Side-chain swaps in an antibody Fv directed at ferrous iron transport protein A

The target was ferrous iron transport protein A: MMISLADLEEGEKARIVSIRGGFGFVRNLRARGIREEKIVEIVAKHPLRGPVVISIDGREMSIGRGMAEKIFVERI

The starting Fv, numbered sequentially along each chain, was: VH: QITLKESGPTLVKPTQTLTLTCTVSGFSLTDYDVHWIRQPPGKALEWLGVISTDGNAGYNAAFMSRLTITKDNSKNQVVLTMNNMDPVDTATYYCARARSGTNAFDYWGQGTLVTVSS VL: DIQMTQSPSSLSASVGDRVTITCKASQDVLIWVAWYQQKPGKAPKLLIYDTSKRLTGVPDRFSGSGYGTDFTFTISSLQPEDIATYFCQQDNRLPLTFGQGTKLEIK

Co-folded model of the target and the binder:
Amino acid sequence: MMISLADLEEGEKARIVSIRGGFGFVRNLRARGIREEKIVEIVAKHPLRGPVVISIDGREMSIGRGMAEKIFVERI
Amino acid sequence: QITLKESGPTLVKPTQTLTLTCTVSGFSLTDYDVHWIRQPPGKALEWLGVISTDGNAGYNAAFMSRLTITKDNSKNQVVLTMNNMDPVDTATYYCARARSGTNAFDYWGQGTLVTVSS
Amino acid sequence: DIQMTQSPSSLSASVGDRVTITCKASQDVLIWVAWYQQKPGKAPKLLIYDTSKRLTGVPDRFSGSGYGTDFTFTISSLQPEDIATYFCQQDNRLPLTFGQGTKLEIK
Repeated sequence: MMISLADLEEGEKARIVSIRGGFGFVRNLRARGIREEKIVEIVAKHPLRGPVVISIDGREMSIGRGMAEKIFVERI
Repeated sequence: QITLKESGPTLVKPTQTLTLTCTVSGFSLTDYDVHWIRQPPGKALEWLGVISTDGNAGYNAAFMSRLTITKDNSKNQVVLTMNNMDPVDTATYYCARARSGTNAFDYWGQGTLVTVSS
Repeated sequence: DIQMTQSPSSLSASVGDRVTITCKASQDVLIWVAWYQQKPGKAPKLLIYDTSKRLTGVPDRFSGSGYGTDFTFTISSLQPEDIATYFCQQDNRLPLTFGQGTKLEIK
């Protein structure tokens, strides 16, 4: 079942199935290593709808909650 | 008022280079991606490519060897260049604005018919 | 490339009829499908995106549904001004691809 990355809880892992956005937005996320078929883990979620820290391929990165809402995943 | 308008030659000889200019109004090229799509007479739409807000282009692989898309944000212009035109390239050429957050096209130019013929 | 196959290729219906057009994707496109109306000599007009979201100003007789590979576009009560060709488009993967269209006529 496809859900938003923003809806995962800390410690959950999922497979990225879709990145929703225009060409430039998708291109920029892919350049950061956020792309289809990658396994993503939620490392931390900041309060008050703050940024989400994720891990892909052992690398941590912070993304805004709005960006996370555009990344669609399936739980592993 | 959001508008896009294609301009350029309507008749091109085989092997020549087509250059079309899309002039936009009512929105900024720094805020929206603009795409080129063509429609051969009586046939389905074909996506050609896109120029992103940050100036990077993406192309349909079927055309990328002979297709270039550029823009000038200050002139509100997006330019399509297509080399080595062939009669099968006869089509109406459209520029279109992608709806924010999608690659669906909420505003289109009126289109320009380009005929490739001896 | 993801192929979008529409059916039927043409359709004749009476004013007031419910009209259904289908579009099948050759690969999973999730919900990232748009529907366009195109009248002769005119550019396409976006009606629906993300399978079921109507663009502002589009009458509510137009609707869409589907998931994955099977998508449906419906006009609940056909009006005379709805004579046009209708296209689906997948918005999941580049290159963007369009259905070949369904020509709708009033009988």

All structures and binding outcomes described here were predicted by computation, and none was measured in an assay.

With serine in place of light Leu30 and methionine in place of light Asn92, the first design was predicted to bind far less avidly than the starting Fv, which remained the reference, or best design so far. Leu30 had rested against target Met2, and Asn92 had grazed target Ser18. The variant could not be placed reliably on the target, so its contacts were unknown, and neither swap could be blamed alone.

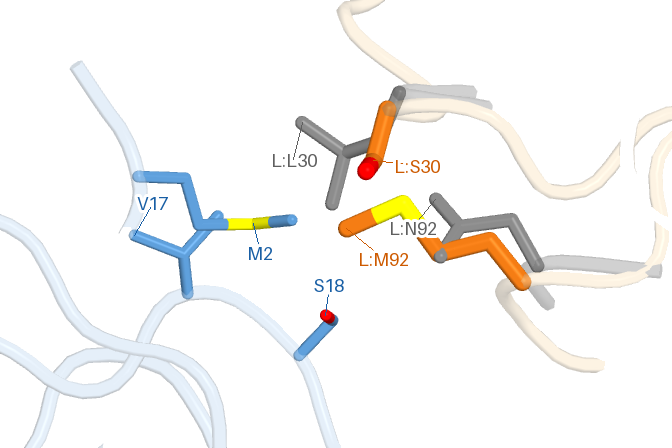
Serine in place of light Leu30 and methionine in place of light Asn92, with old side chains gray, new ones orange and target Met2, Val17 and Ser18 blue. In every panel, a dashed line is a polar contact in that particular model; the text follows the consensus of the predictions, so the two can differ.

Introducing histidine in place of heavy Ser52 gave a steep decline in predicted binding. The serine, in CDR-H2, had lain against target Phe23. No dependable model of the new complex emerged, but an imidazole ring may have been too large for the space beside that phenylalanine.

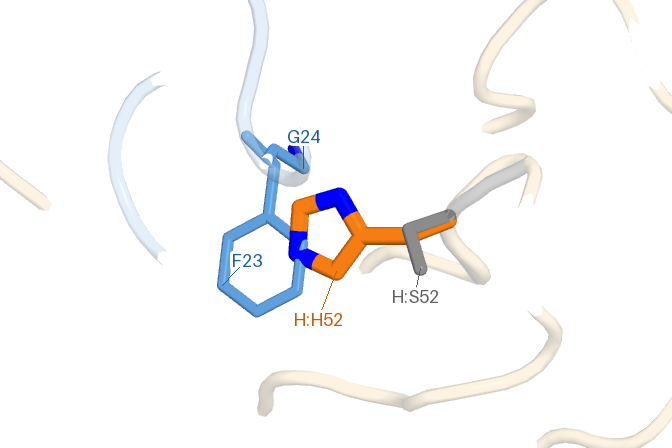
Histidine in place of heavy Ser52, laid onto the reference pose near target Phe23 and Gly24.

For threonine in place of heavy Ser52, the computed interface was far worse than that of the reference, and the binding geometry was again uncertain. Threonine keeps the hydroxyl and adds only a methyl group, so the two swaps together suggested little tolerance for extra bulk next to target Phe23.

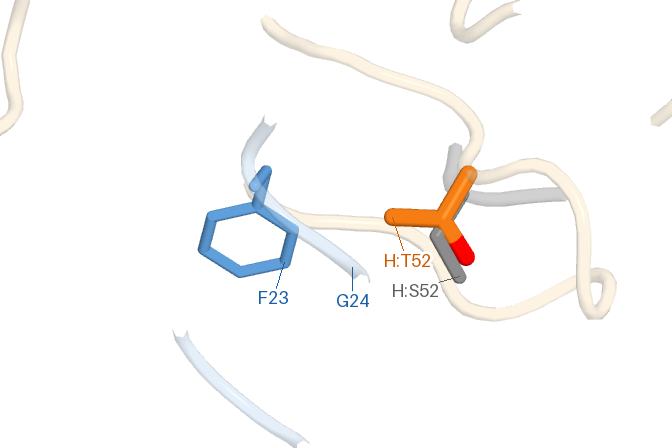
Threonine in place of heavy Ser52, with target Phe23 and Gly24.

Binding was modelled for threonine in place of light Trp32, which hurt it severely. The CDR-L1 tryptophan had hydrogen-bonded to target Ser18 and lain against target Arg20 and Phe72. The variant's position on the target was unresolved, but a short threonine probably could not span the surface covered by the indole.

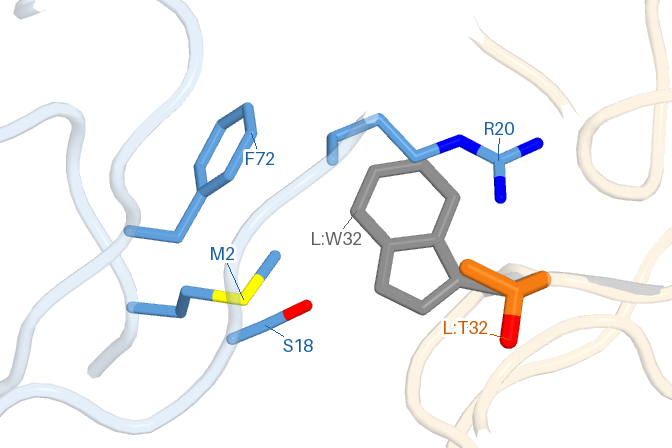
Threonine in place of light Trp32, laid onto the reference pose near target Met2, Ser18, Arg20 and Phe72.

With glutamine in place of heavy Asn103, the binder was expected to bind more avidly, and this design became the reference. The CDR-H3 asparagine had hydrogen-bonded to the backbone of target Gly21 and Phe23, whereas the longer glutamine only brushed them. Elsewhere, light Leu30 gained packing against target Val17, and heavy Ser52 lost its packing against target Phe23. These contacts did not readily explain the gain.

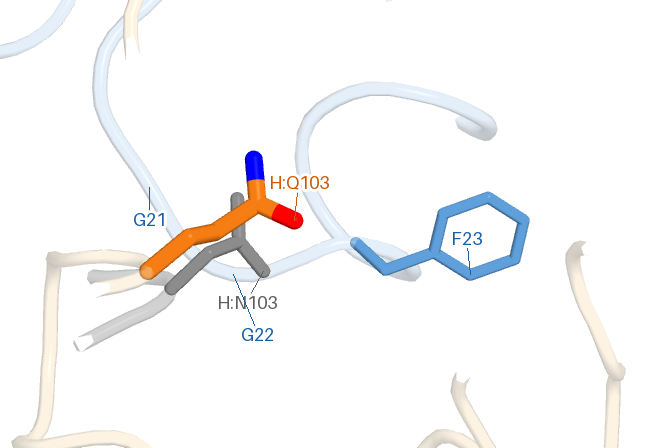
Glutamine in place of heavy Asn103, with target Gly21, Gly22 and Phe23.

Putting phenylalanine in place of light Trp32 brought a decline in predicted binding. The smaller ring still lay against target Arg20, but it lost the packing with target Phe72 and, lacking the indole NH, the hydrogen bond to target Ser18. Light Asn92 bonded to that serine instead, and heavy Ser52 returned to target Phe23, apparently without making up the loss.

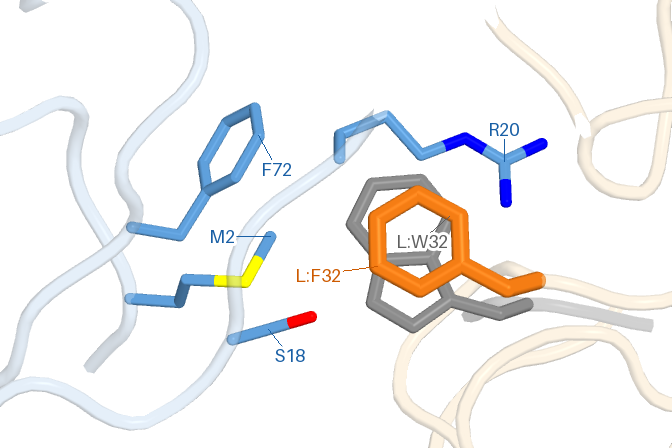
Phenylalanine in place of light Trp32, with target Met2, Ser18, Arg20 and Phe72.

For leucine in place of both light Ile31 and light Arg93, the modelled interface was about as good as that of the reference, and neither swap was kept. Leu31 skimmed target Met2 as the isoleucine had, and neither residue at position 93 held a lasting contact. Heavy Gln103 settled against target Gly22, while light Leu30 lost its packing with target Val17.

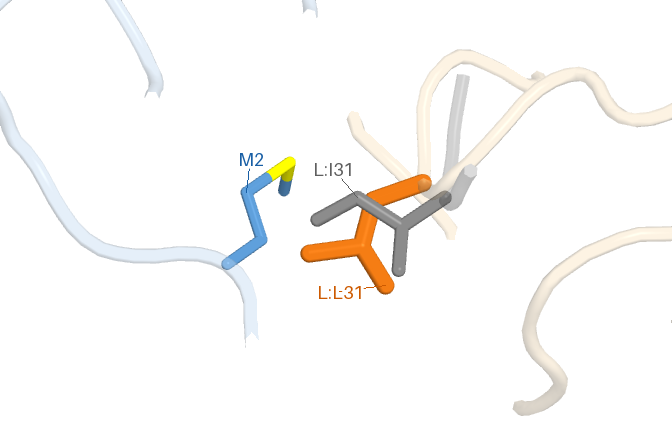
Leucine in place of light Ile31, with target Met2.

Binding was computed for glutamate in place of heavy Ser100 and arginine in place of light Asn92, which together helped it, and both entered the reference. Heavy position 100 had no persistent contact before or after. In CDR-L3, where Asn92 had only grazed target Ser18, the long, positive Arg92 hydrogen-bonded to the backbone of target Val17 and formed a salt bridge with target Glu36. Light Arg93 also paired with that glutamate, and heavy Gln103 packed against target Gly22. The new charge pairs offered a plausible explanation, although neither swap was tested alone.

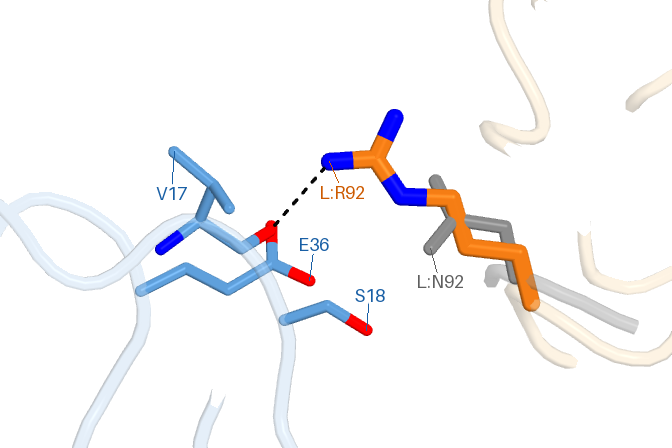
Arginine in place of light Asn92, with target Val17, Ser18 and Glu36.

With isoleucine in place of light Asp91, the binder was predicted to hold the target far less avidly. Asp91 had engaged target Arg20 through a salt bridge and a hydrogen bond from its own backbone, whereas isoleucine made no stable contact. Arg20 now bonded to the backbone of heavy Gly101 and lay near the like charge of light Lys53. Light Ile31 gained packing with target Met2, and heavy Gln103 lost it with target Gly22. Depriving Arg20 of an acidic partner was probably the main cost.

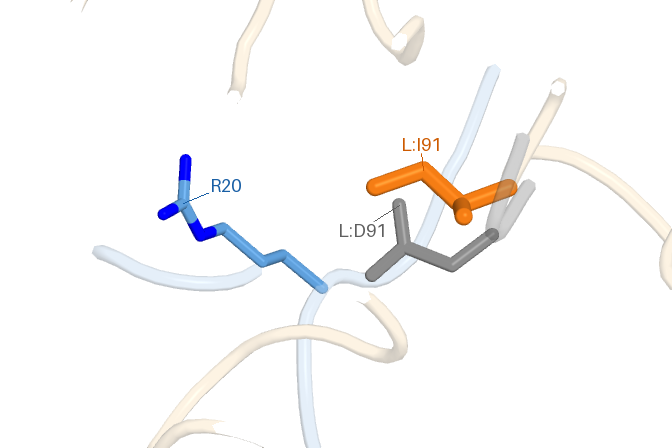
Isoleucine in place of light Asp91, with target Arg20.

Introducing phenylalanine in place of light Leu30 and aspartate in place of light Arg93 lowered predicted binding. The ring reached beyond target Met2 to Val17 and Ser18, but both salt bridges to target Glu36 disappeared: Asp93 held no contact, and light Arg92 also lost its pairing. This may have outweighed the added packing, though the two swaps could not be separated.

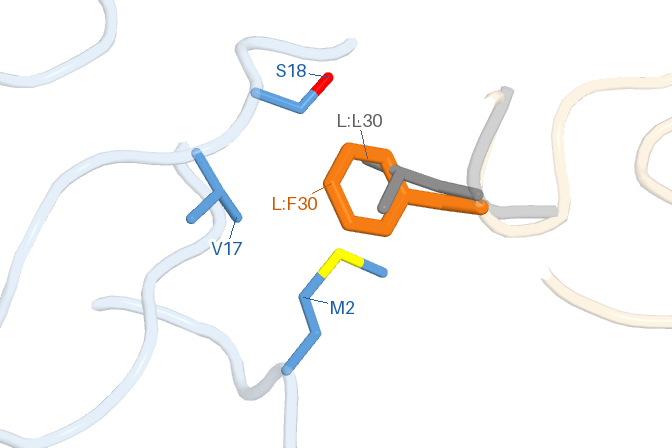
Phenylalanine in place of light Leu30, with target Met2, Val17 and Ser18.

For leucine in place of heavy Arg99, the predicted interface was better than that of the reference, and the swap was carried forward. Neither side chain at this CDR-H3 position touched the target consistently, so contacts did not explain the result. An indirect effect on loop shape or local charge was possible.

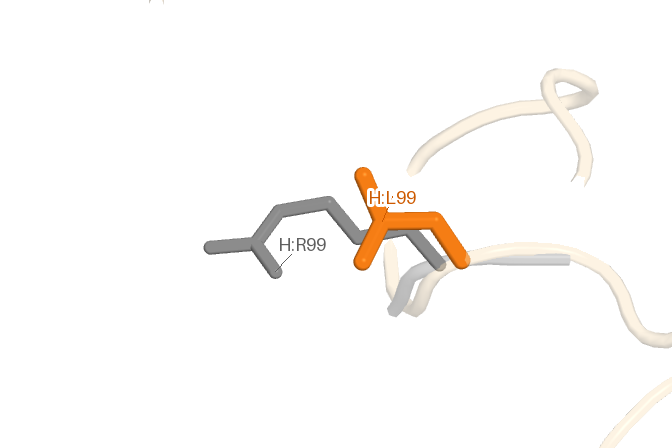
Leucine in place of heavy Arg99, with no target residue close enough to be drawn.

Binding was modelled again, in this new reference, for phenylalanine in place of light Trp32, which hurt it greatly. As before, the ring kept target Arg20 but gave up target Ser18 and Phe72. This time no contacts were gained elsewhere, which may account for the larger penalty.

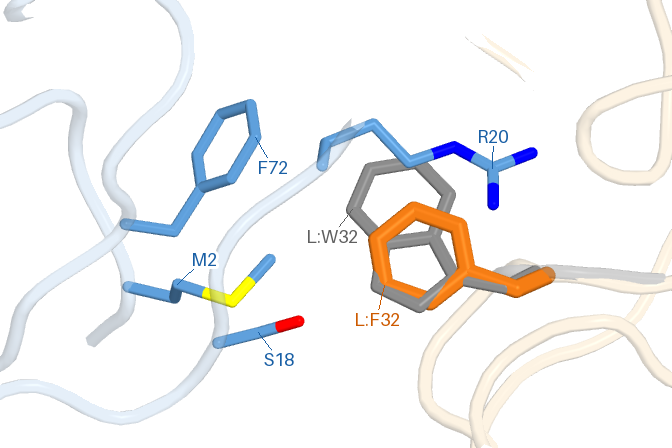
Phenylalanine in place of light Trp32, beside target Met2, Ser18, Arg20 and Phe72.

With tyrosine in place of heavy Asn56, the binder was expected to bind much as before, and the reference kept its asparagine. Both side chains leaned from CDR-H2 against Arg27 in a target helix, and the larger ring found no additional partner.

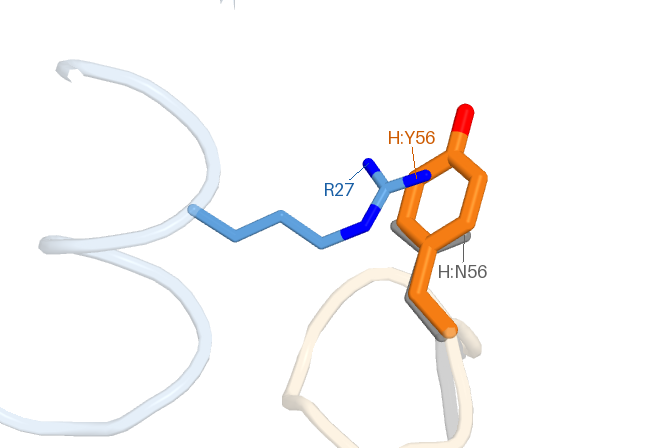
Tyrosine in place of heavy Asn56, with target Arg27.

Putting glutamine in place of light Asp91 produced a large drop in computed binding. The salt bridge and backbone hydrogen bond to target Arg20 gave way to a glancing contact. Heavy Gln103 also lost its packing with target Gly22 and Phe23, while light Ile31 gained packing with target Met2. Since a neutral amide fared badly, as isoleucine had, the position seemed to need aspartate's charge, and perhaps its short length.

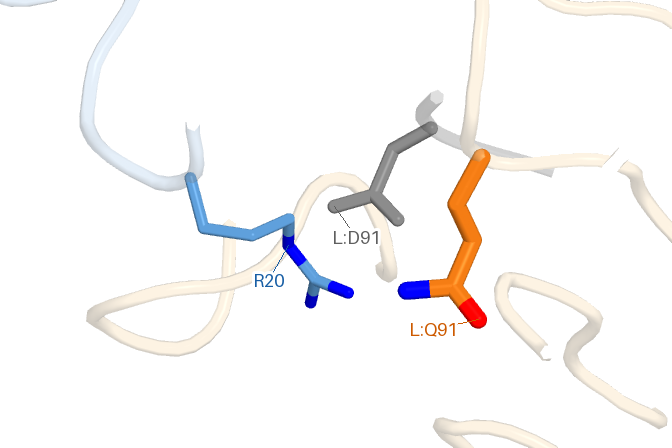
Glutamine in place of light Asp91, with target Arg20.

For tryptophan in place of light Leu30, the modelled interface was far poorer than that of the reference. The indole covered target Val17 and Ser18 as well as Met2. However, light Trp32 now merely rested against Ser18 without its hydrogen bond, and light Arg92 lost its salt bridge to target Glu36. That bridge had also vanished in the design containing light Phe30, suggesting that a large ring here disturbed neighbouring polar contacts.

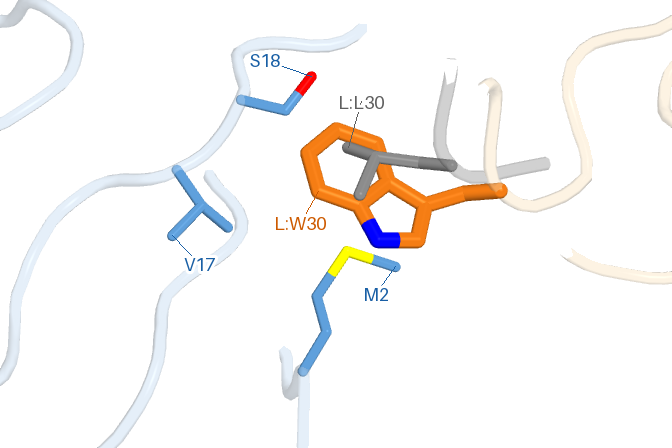
Tryptophan in place of light Leu30, with target Met2, Val17 and Ser18.

The best design overall carried leucine in place of heavy Arg99, glutamate in place of heavy Ser100, glutamine in place of heavy Asn103 and arginine in place of light Asn92. Its interface was modelled with confidence, and it was predicted to bind far better than the starting Fv.

Its sequence was: VH: QITLKESGPTLVKPTQTLTLTCTVSGFSLTDYDVHWIRQPPGKALEWLGVISTDGNAGYNAAFMSRLTITKDNSKNQVVLTMNNMDPVDTATYYCARALEGTQAFDYWGQGTLVTVSS VL: DIQMTQSPSSLSASVGDRVTITCKASQDVLIWVAWYQQKPGKAPKLLIYDTSKRLTGVPDRFSGSGYGTDFTFTISSLQPEDIATYFCQQDRRLPLTFGQGTKLEIK

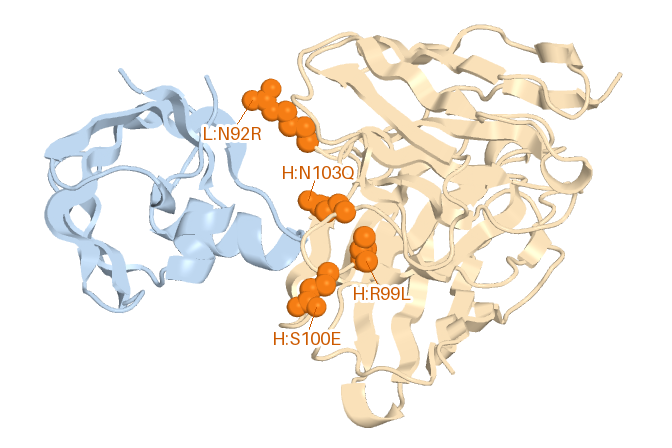
The whole final complex, with the target pale blue, the binder pale orange and the side chains that differ from the start as orange spheres.

Overall, the predictions favored a binder that surrounded target Arg20 with acidic side chains at light Asp50 and Asp91 and with packing from heavy Thr102 and light Trp32, whose indole also reached target Ser18 and Phe72. Target Phe23 was best accommodated by heavy Val50, a small serine at heavy 52, heavy Gln103 and light Leu94, with heavy Asp33 bonding to its backbone. The favored design also paired arginines at light 92 and 93 with target Glu36 and set a medium-sized leucine at light 30 against target Met2. Away from direct contact, leucine was preferred to arginine at heavy 99, while heavy 56 accepted either asparagine or tyrosine against target Arg27. The predictions argued against neutralizing light Asp91, shrinking light Trp32, enlarging heavy Ser52, or adding aromatic bulk at light 30 at the expense of nearby hydrogen bonds and salt bridges.